The target was a PemK/MazF family toxin of a type II toxin-antitoxin system from Chloroflexota, possibly a single domain of the full protein. Its binding site spanned strands, loops and helices, with hydrophobic patches set among charged side chains.

Target sequence: MVSLVARHSGAERLTMVGDIVILPFPYADSADAKPRPTVLLADVGNGRYADWIVCPVTTSKIPHLRAIPISPADLLAGSLDPDSKVRPDRLATLAESRFGNTVARLTDAKLAEILAAVRSQF

The binder was an antibody Fv, numbered here sequentially along each chain.

Starting design: VH: EVQLVESGGGLVQPGGSLRLSCAASGFTVSSVRMHWVRQAPGKGLEWVAEFDYSKDTSYYADSVKGRFTISADTSKNTAYLQMNSLRAEDTAVYYCAREVLRRDKDHYSDVIDYWGQGTLVTVSS VL: DIQMTQSPSSLSASVGDRVTITCRASQSIMTLLAWYQQKPGKAPKLLIYSASTLESGVPSRFSGSRSGTDFTLTISSLQPEDFATYYCQQSFSPPYTFGQGTKVEIK

Predicted complex (target, then binder):
Amino acid sequence: MVSLVARHSGAERLTMVGDIVILPFPYADSADAKPRPTVLLADVGNGRYADWIVCPVTTSKIPHLRAIPISPADLLAGSLDPDSKVRPDRLATLAESRFGNTVARLTDAKLAEILAAVRSQF
Amino acid sequence: EVQLVESGGGLVQPGGSLRLSCAASGFTVSSVRMHWVRQAPGKGLEWVAEFDYSKDTSYYADSVKGRFTISADTSKNTAYLQMNSLRAEDTAVYYCAREVLRRDKDHYSDVIDYWGQGTLVTVSS
Amino acid sequence: DIQMTQSPSSLSASVGDRVTITCRASQSIMTLLAWYQQKPGKAPKLLIYSASTLESGVPSRFSGSRSGTDFTLTISSLQPEDFATYYCQQSFSPPYTFGQGTKVEIK
């Protein structure tokens, strides 16, 4: 059954590290999660349901020291709105994904930069 | 060849129940998101529900939330819409549709690319 | 919920005319918009996804564009087979709402 696993993990309807998907992301200053582009950082599920460590993408003009801009050159596929930046300091773990539409996929280089920024906070 | 065949529509009284079926071939229902979309006679399209089998997640339009349940049976490669507490405003042709991830060199997005022929549900006293 | 306001609700045009149909989203949906064509008695057919990407097998006279939250479907030279109703749909977040539809009639 390797092909079934590979098909779910590598072919048609796959969620992969480095994908950017629309998720209702919880912010600390809001009672409700708001849908926004969100980077998938790690699959931490246990096989019963998928859990992902994620961080959000924002177009907010409020300066954040740790925000990392995403340009079109940083995307292997898809697109984001202008002035998009990832917040590697806003981590969440989402039990059983409420994933909406897939919008983009990061290059390996940009994903590595974001993951390094995440790791640097510890 | 992709096929989606809806069935189970018919005439039902208000407060009644129906289960719609969407038999799929040419792909597995577990590899895509399945949608139900309805169209009242002479009216526009209304999204009803989505089910992602692999993530066991579902979403519903507010107009049907709590009354309708979308599900799938992978052994029969079939999606379902259980409709309870039916109202006259639920009268419509019900389409099932599949959503796939498109991986073009310029795009990376989920899209509904195939629809069934629809099944008519009439809710009338 | 994201409202999709589609206009016009109907139009009549001659063969060869350039036709434009617009949808406005009530909030940003990025490029997550699709256009569908529906002929009487038939299921909808995908024309354009991701705002501007033409589905395989769809004639090149169809095109889509985006300006902010405004989206446009253009038929560059209307043909008799383009008599249909056209719908936009956002796929940004559920519920995945449709526009009200635009009926295109050939004069």

All structures and outcomes below were computed from structure predictions, and none was measured. Each mutant was built on, and compared with, the best design up to that point, called the parent.

In the starting model, the heavy-chain loops lay around target Arg13, Glu96 and the stretch from Gly100 to Arg105. The light chain covered target Ile22, Pro35, Pro37 and Val103, and its framework Arg66 formed a salt bridge with target Asp81.

## Mutant 1: two serines

Swapped into the parent, heavy-chain Ser31Asp and Ser109Glu severely impaired predicted binding. Ser31 had grazed target Glu12 and Arg13, and Ser109 had grazed target Thr102. The mutant could not be placed reliably on the target. Repulsion between Asp31 and Glu12 was one possibility, but such faint original contacts explained little.

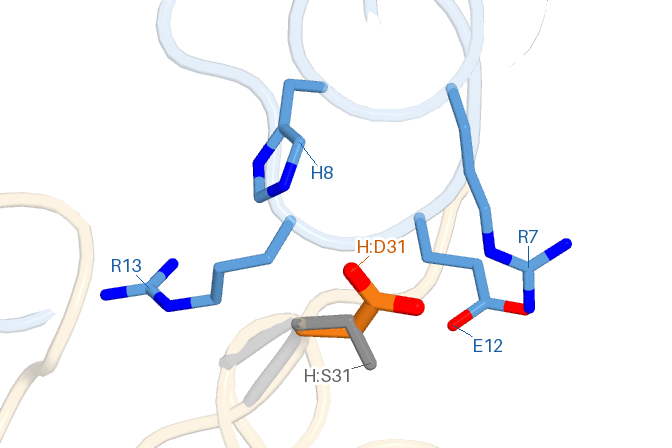
Heavy-chain Ser31Asp is laid onto the parent's pose near target Glu12 and Arg13, with the old side chain gray, the new one orange and target residues blue. These views use one predicted model apiece and draw its polar contacts as dashes; the discussion ignores those that don't recur across predictions.

## Mutant 2: a tyrosine and a methionine

For heavy-chain Tyr108Ile with light-chain Met30Gly, the predicted verdict was strongly unfavorable. Tyr108 had hydrogen-bonded to target Asp19 and rested against Ala77, Thr102, Ala104 and Arg105. Met30 had covered target Pro37, Leu80, Asp81 and Val103. No dependable pose emerged, plausibly because shortening both side chains removed packing from both chains at once.

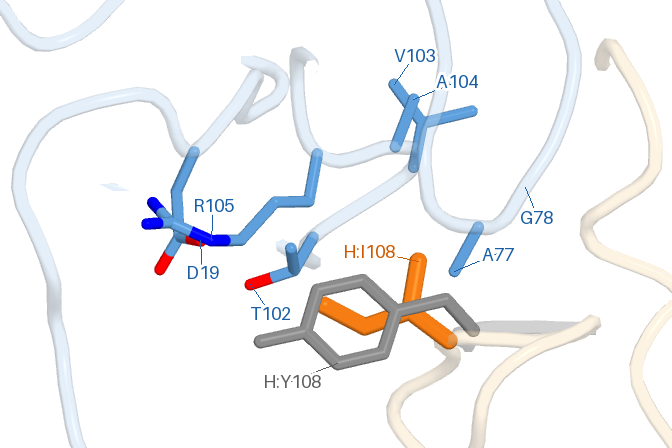
Heavy-chain Tyr108Ile is shown with target Asp19, Ala77, Thr102, Ala104 and Arg105.

## Mutant 3: the three heavy-chain loops

With heavy-chain Ser31Asp, Thr57Asn and Ser109Glu in place, the target was predicted to be engaged far worse than by the parent. Thr57 had lain against target Ser97, but the new pose was too uncertain to interpret. Adding Asn57 did not rescue the acidic pair of mutant 1.

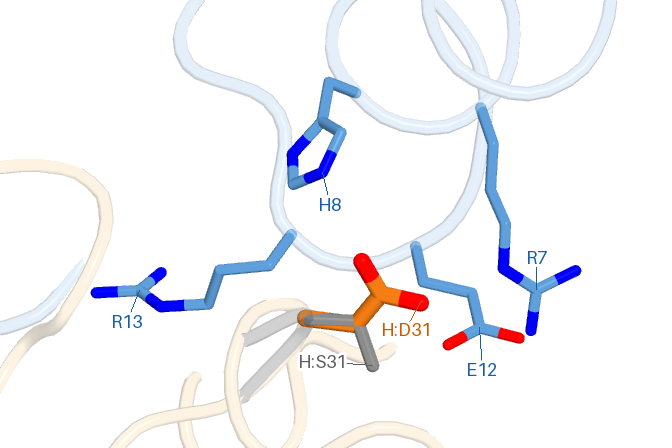
Heavy-chain Ser31Asp is laid onto the parent's pose beside target Arg7, His8, Glu12 and Arg13.

## Mutant 4: CDR-H1 and CDR-H2

Introducing heavy-chain Arg33Pro, Ser54Asp and Tyr59Asp sharply weakened predicted binding. Arg33 had leaned on target Arg13, despite their like charges, and hydrogen-bonded to the backbone of target Gly100. Ser54 and Tyr59 had only brushed target His8 and Arg98. No credible complex was found. Proline cannot donate a hydrogen bond and may have distorted the loop, though either aspartate could have contributed.

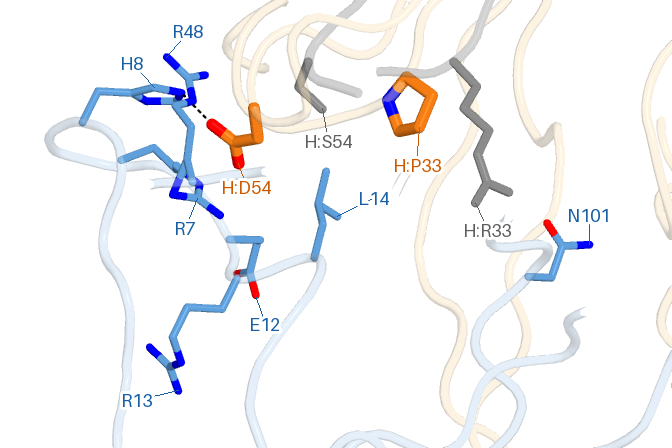
Heavy-chain Ser54Asp and Arg33Pro are shown with target His8, Glu12, Arg13 and Asn101.

## Mutant 5: an aspartate in CDR-H3

For heavy-chain Asp110Asn, the computed verdict was neutral. The salt bridge to target Arg13 disappeared and the pose shifted, but Asn110 still lay against target Asn101 and hydrogen-bonded to the backbone of Thr102. Asparagine keeps the shape of aspartate without its charge, so the salt bridge appeared dispensable in this parent.

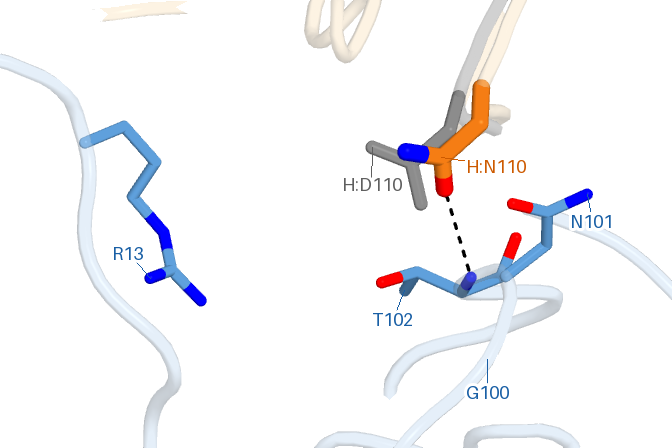
Heavy-chain Asp110Asn is shown with target Arg13, Asn101 and Thr102.

## Mutant 6: CDR-H1 and CDR-H3

With heavy-chain Thr28Ser, Tyr108Gln and Asp110Arg, modelled engagement was worse than the parent's. Position 28 made no consistent contact in either form. Gln108 lost the tyrosine's packing and its bond to target Asp19, merely skimming target Leu14 and Thr102. Arg110 stayed against target Asn101 but lost the bonds to Arg13 and Thr102.

The pose shifted, and light-chain contacts with target Ile22 and Asp81 also fell away. Poorer packing at 108 and a positive charge near Arg13 were both plausible causes.

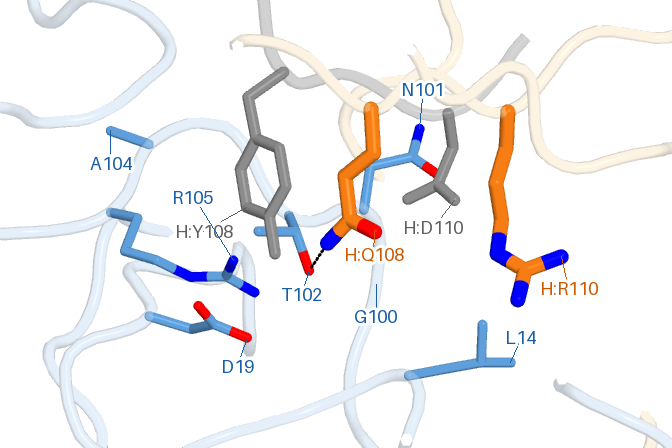
Heavy-chain Tyr108Gln and Asp110Arg are shown with target Leu14, Asp19, Asn101 and Thr102.

## Mutant 7: CDR-H2 and two light-chain serines

Swapped into the parent, heavy-chain Lys55Pro with light-chain Ser28Ile and Ser93Tyr boosted predicted binding. Ser93 had reached only target Pro35, whereas Tyr93 spread across Ile22, Pro24, Pro35 and Gly100 and hydrogen-bonded to the backbone of Arg98. Ile28, like the serine, only grazed target Asp81, and Pro55 gave up the lysine's contact with target Glu96.

As the pose shifted, heavy-chain Ser31 and Arg33 met target Arg7, while the heavy-chain hydrogen bonds from Arg33 to target Gly100 and from Tyr108 to target Asp19 were lost. An aromatic ring suits a proline-rich surface, making Tyr93 the likeliest contributor, although it was not tested alone. This mutant became the parent.

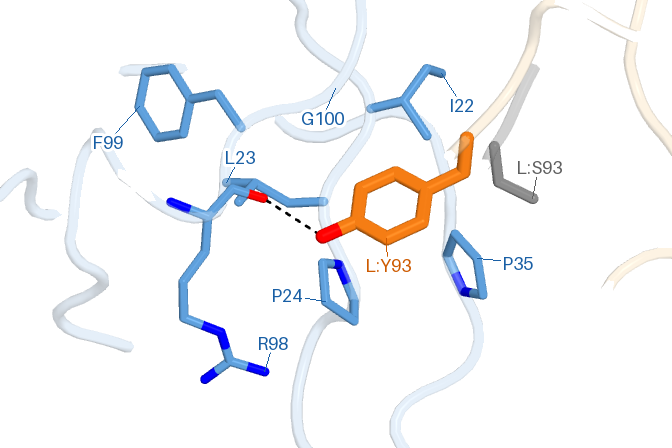
Light-chain Ser93Tyr is shown with target Ile22, Pro24, Pro35, Arg98 and Gly100.

## Mutant 8: a threonine and two tyrosines

For heavy-chain Thr57Gln, Tyr59Asn and Tyr108Met, the predicted verdict was neutral. Gln57 kept the contact with target Ser97. Asn59 lost the hydrogen bonds that Tyr59 made, in this parent, to the target backbone from Ser97 to Phe99. Met108 covered target Ala77 and Thr102 through Ala104, as the tyrosine had, and added Gly78. A long, flexible hydrophobic side chain could apparently stand in for the ring. The parent was retained.

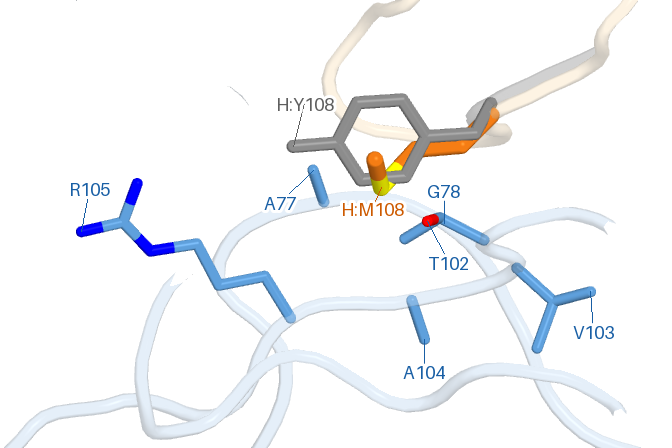
Heavy-chain Tyr108Met is shown with target Ala77, Gly78, Thr102, Val103 and Ala104.

## Mutant 9: position 55 revisited

With heavy-chain Pro55Lys in place, the target was predicted to be engaged better than by the parent. Proline had made no lasting contact, while the restored lysine formed a salt bridge with target Glu96. That pairing probably outweighed the heavy-chain contacts lost with target Val2 and Val5.

The reversion also suggested that mutant 7 had gained through its light-chain mutations, in spite of the proline. This mutant became the parent.

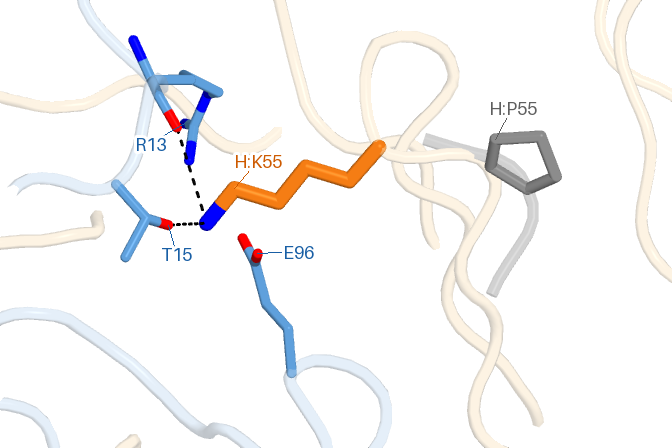
Heavy-chain Pro55Lys is shown near target Arg13, Thr15 and Glu96, with the old binder laid onto the new pose.

## Mutant 10: two polar residues in CDR-H3

Introducing heavy-chain Asp106Asn and Ser109Glu strengthened predicted binding. The mutated residues themselves explained little: Asn106 lost a backbone hydrogen bond with target Ser79, and Glu109 gained only glancing contact with target Asn101 and Thr102.

The loop seemed instead to settle differently. Heavy-chain Asp104 gained a backbone hydrogen bond with target Gly78, and Tyr108 recovered its bond to target Asp19, although some contacts with target Asn101 and Pro35 were lost. Both mutations were carried forward. Tolerance of Glu109 here cast suspicion on Asp31 in mutants 1 and 3, though their parent differed.

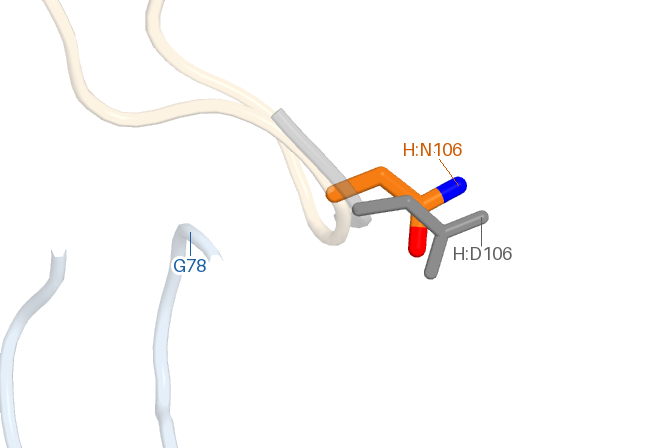
Heavy-chain Asp106Asn is shown with target Gly78.

## Mutant 11: a threonine and a tyrosine

For heavy-chain Thr28Ser with light-chain Tyr93His, the computed verdict was strongly unfavorable. Position 28 again stayed clear of the target. His93 kept the contacts with target Ile22, Pro24 and Pro35 and the bond to the Arg98 backbone, but no longer lay against Arg98 or Gly100. The pose shifted, and heavy-chain Tyr59 lost its hold on target Arg98 and Phe99. The histidine was the likelier cause, though its modest contact losses hardly explained so large a drop.

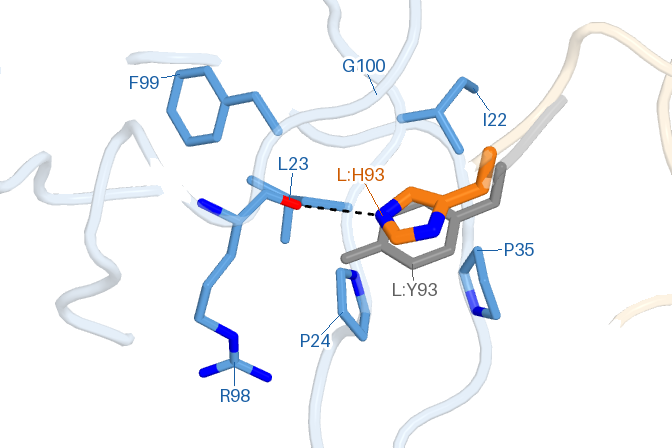
Light-chain Tyr93His is shown with target Ile22, Pro24, Pro35, Arg98 and Gly100.

## Mutant 12: a glutamate in CDR-H3

With heavy-chain Glu99Gln, modelled engagement was worse than the parent's. Both residues only brushed target Arg13, and the glutamine also skimmed Asn101. Some contacts formed elsewhere, but heavy-chain Tyr108 and Asp110 lost backbone hydrogen bonds with target Val103 and Asn101, and light-chain Met30 left target Pro37. The negative charge may have supported the loop, or offset the nearby positive charges of target Arg13 and heavy-chain Arg33.

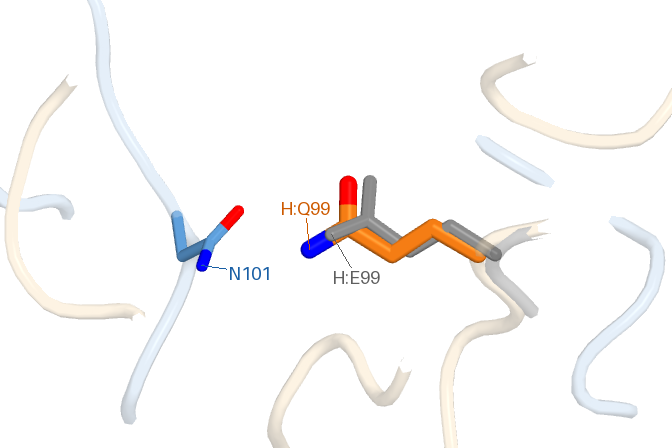
Heavy-chain Glu99Gln is shown with target Asn101.

## Mutant 13: CDR-H2 and CDR-L1

Swapped into the parent, heavy-chain Ser54Gly with light-chain Ile28Val and Met30Gly impaired predicted binding. Positions 54 and 28 were marginal to the interface before and after. Gly30, lacking a side chain, abandoned target Pro37, Leu80 and Val103 and only grazed Asp81. Uncovering that hydrophobic patch was the most plausible cost, consistent with mutant 2.

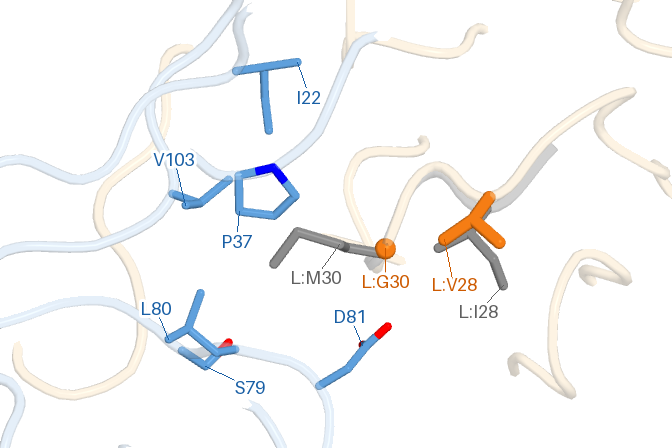
Light-chain Met30Gly and Ile28Val are shown with target Pro37, Leu80, Asp81 and Val103.

## Mutant 14: CDR-H3 and CDR-L3

For heavy-chain Leu101Thr with light-chain Ser91Phe and Tyr96Val, the predicted verdict was strongly unfavorable. Thr101 lost faint contacts with target Glu12, Arg13 and Thr102, as did Val96 with target Gly100 and Asn101. Phe91 kept the backbone hydrogen bond to target Asn101. Heavy-chain Lys55 and Tyr59 lost bonds to target Thr15 and Arg98. These changes seemed small for the outcome, and altered packing between the antibody's own loops may have contributed.

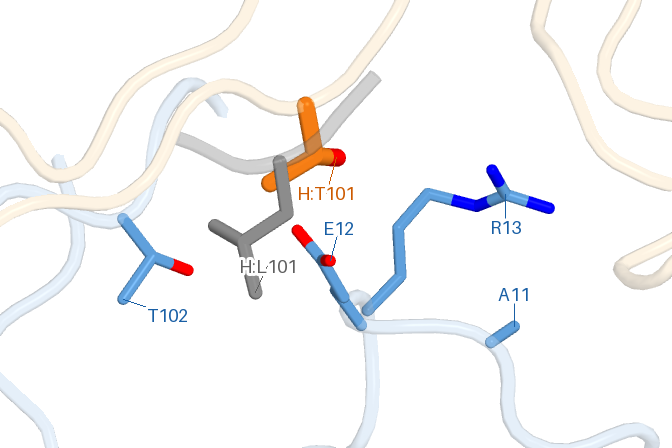
Heavy-chain Leu101Thr is shown with target Ala11, Glu12, Arg13 and Thr102.

## Mutant 15: CDR-L1 and CDR-L3

With light-chain Met30Gln and Tyr93Ala, the target was predicted to be engaged worse than by the parent. Gln30 lost target Leu80 but kept Pro37, Asp81 and Val103, adding a hydrogen bond to the Asp81 backbone. Ala93 retained only target Pro35, which made the missing ring the likelier cause. Still, this mutant suffered less than the one carrying His93, so size alone could not explain the preferences at that position.

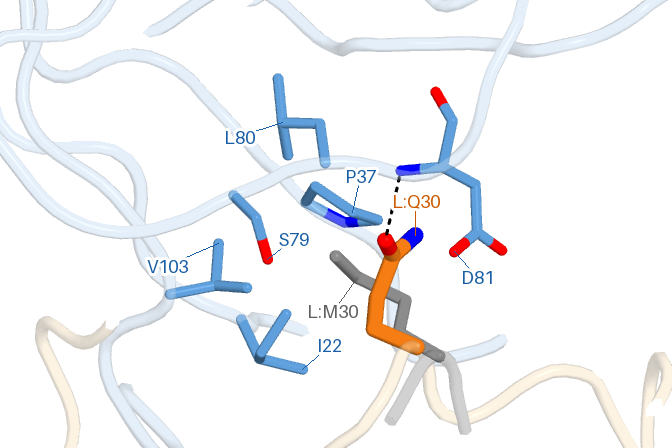
Light-chain Met30Gln is shown with target Pro37, Leu80, Asp81 and Val103.

## Mutant 16: two aromatics in CDR-H2

Introducing heavy-chain Tyr53Trp and Tyr59Phe left predicted binding essentially unchanged. Neither residue at 53 made sustained contact. Phe59, lacking the hydroxyl, lost the hydrogen bonds to the target backbone from Ser97 to Phe99, but lay against target Arg98 and Phe99. As in mutant 8, those bonds appeared dispensable. The parent was retained.

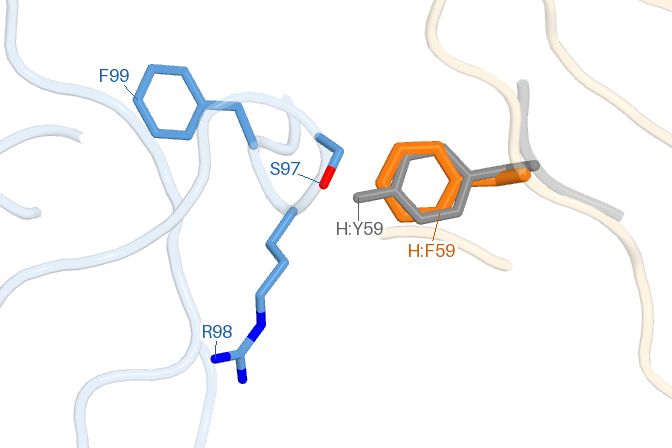
Heavy-chain Tyr59Phe is shown with target Ser97, Arg98 and Phe99.

## Mutant 17: CDR-H2 and CDR-L3

For heavy-chain Thr57Arg and Tyr59His with light-chain Pro94Leu, the computed verdict was strongly unfavorable. The antibody adopted a different pose. Arg57 left target Ser97 for Met16 and a salt bridge with Glu96. His59 traded target Ser97 through Phe99 for a hydrogen bond to Glu96, and Leu94 moved from the edge of target Gly100 onto Ser97. These attractive-looking contacts apparently could not make up for the parent's overall fit.

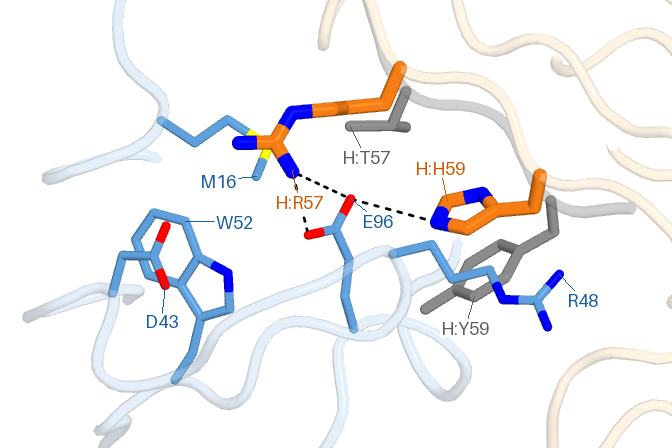
Heavy-chain Tyr59His and Thr57Arg are shown near target Met16 and Glu96, with the old binder laid onto the new pose.

## The resulting design

The best design was mutant 10, with a confidently modelled interface and far better predicted binding than the starting design. It carried light-chain Ser28Ile and Ser93Tyr and heavy-chain Asp106Asn and Ser109Glu.

Final sequence: VH: EVQLVESGGGLVQPGGSLRLSCAASGFTVSSVRMHWVRQAPGKGLEWVAEFDYSKDTSYYADSVKGRFTISADTSKNTAYLQMNSLRAEDTAVYYCAREVLRRDKNHYEDVIDYWGQGTLVTVSS VL: DIQMTQSPSSLSASVGDRVTITCRASQIIMTLLAWYQQKPGKAPKLLIYSASTLESGVPSRFSGSRSGTDFTLTISSLQPEDFATYYCQQSFYPPYTFGQGTKVEIK

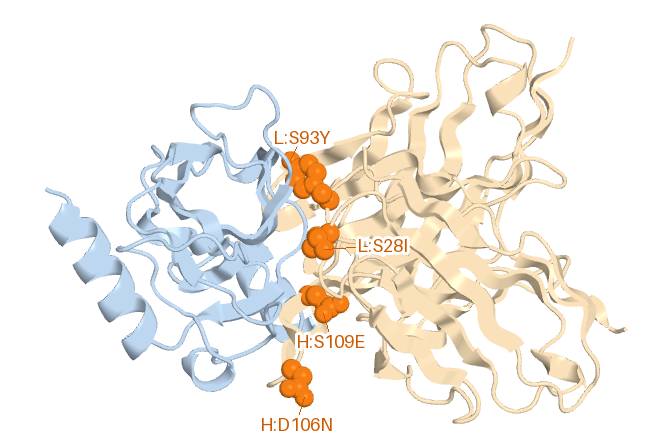
The whole final complex is shown with the target pale blue, the binder pale orange and side chains that differ from the start as orange spheres.

## What the target asked of a binder

The predictions favored large side chains on the target's hydrophobic patches: tyrosine at light-chain 93 over Ile22, Pro24 and Pro35, methionine at light-chain 30 over Pro37, Leu80 and Val103, and tyrosine or possibly methionine at heavy-chain 108 along Ala77 and Thr102 through Ala104. Light-chain Leu32, Phe92 and Arg66 also held the interface but were never varied.

The clearest preferences, each isolated by a single mutation, were heavy-chain Lys55 opposite target Glu96 and heavy-chain Glu99 near target Arg13. Heavy-chain Asn106 and Glu109 were favored as a pair, while the charge of Asp110 and the hydroxyl of Tyr59 seemed optional.

The predictions argued against glycine at light-chain 30, histidine or alanine at light-chain 93, and isoleucine, glutamine or similar losses of packing at heavy-chain 108. Heavy-chain Asp31, Pro33 and Arg110 were also suspect, although all these warnings came from combined mutations. New polar contacts were not favored when they came with the loss of the established pose.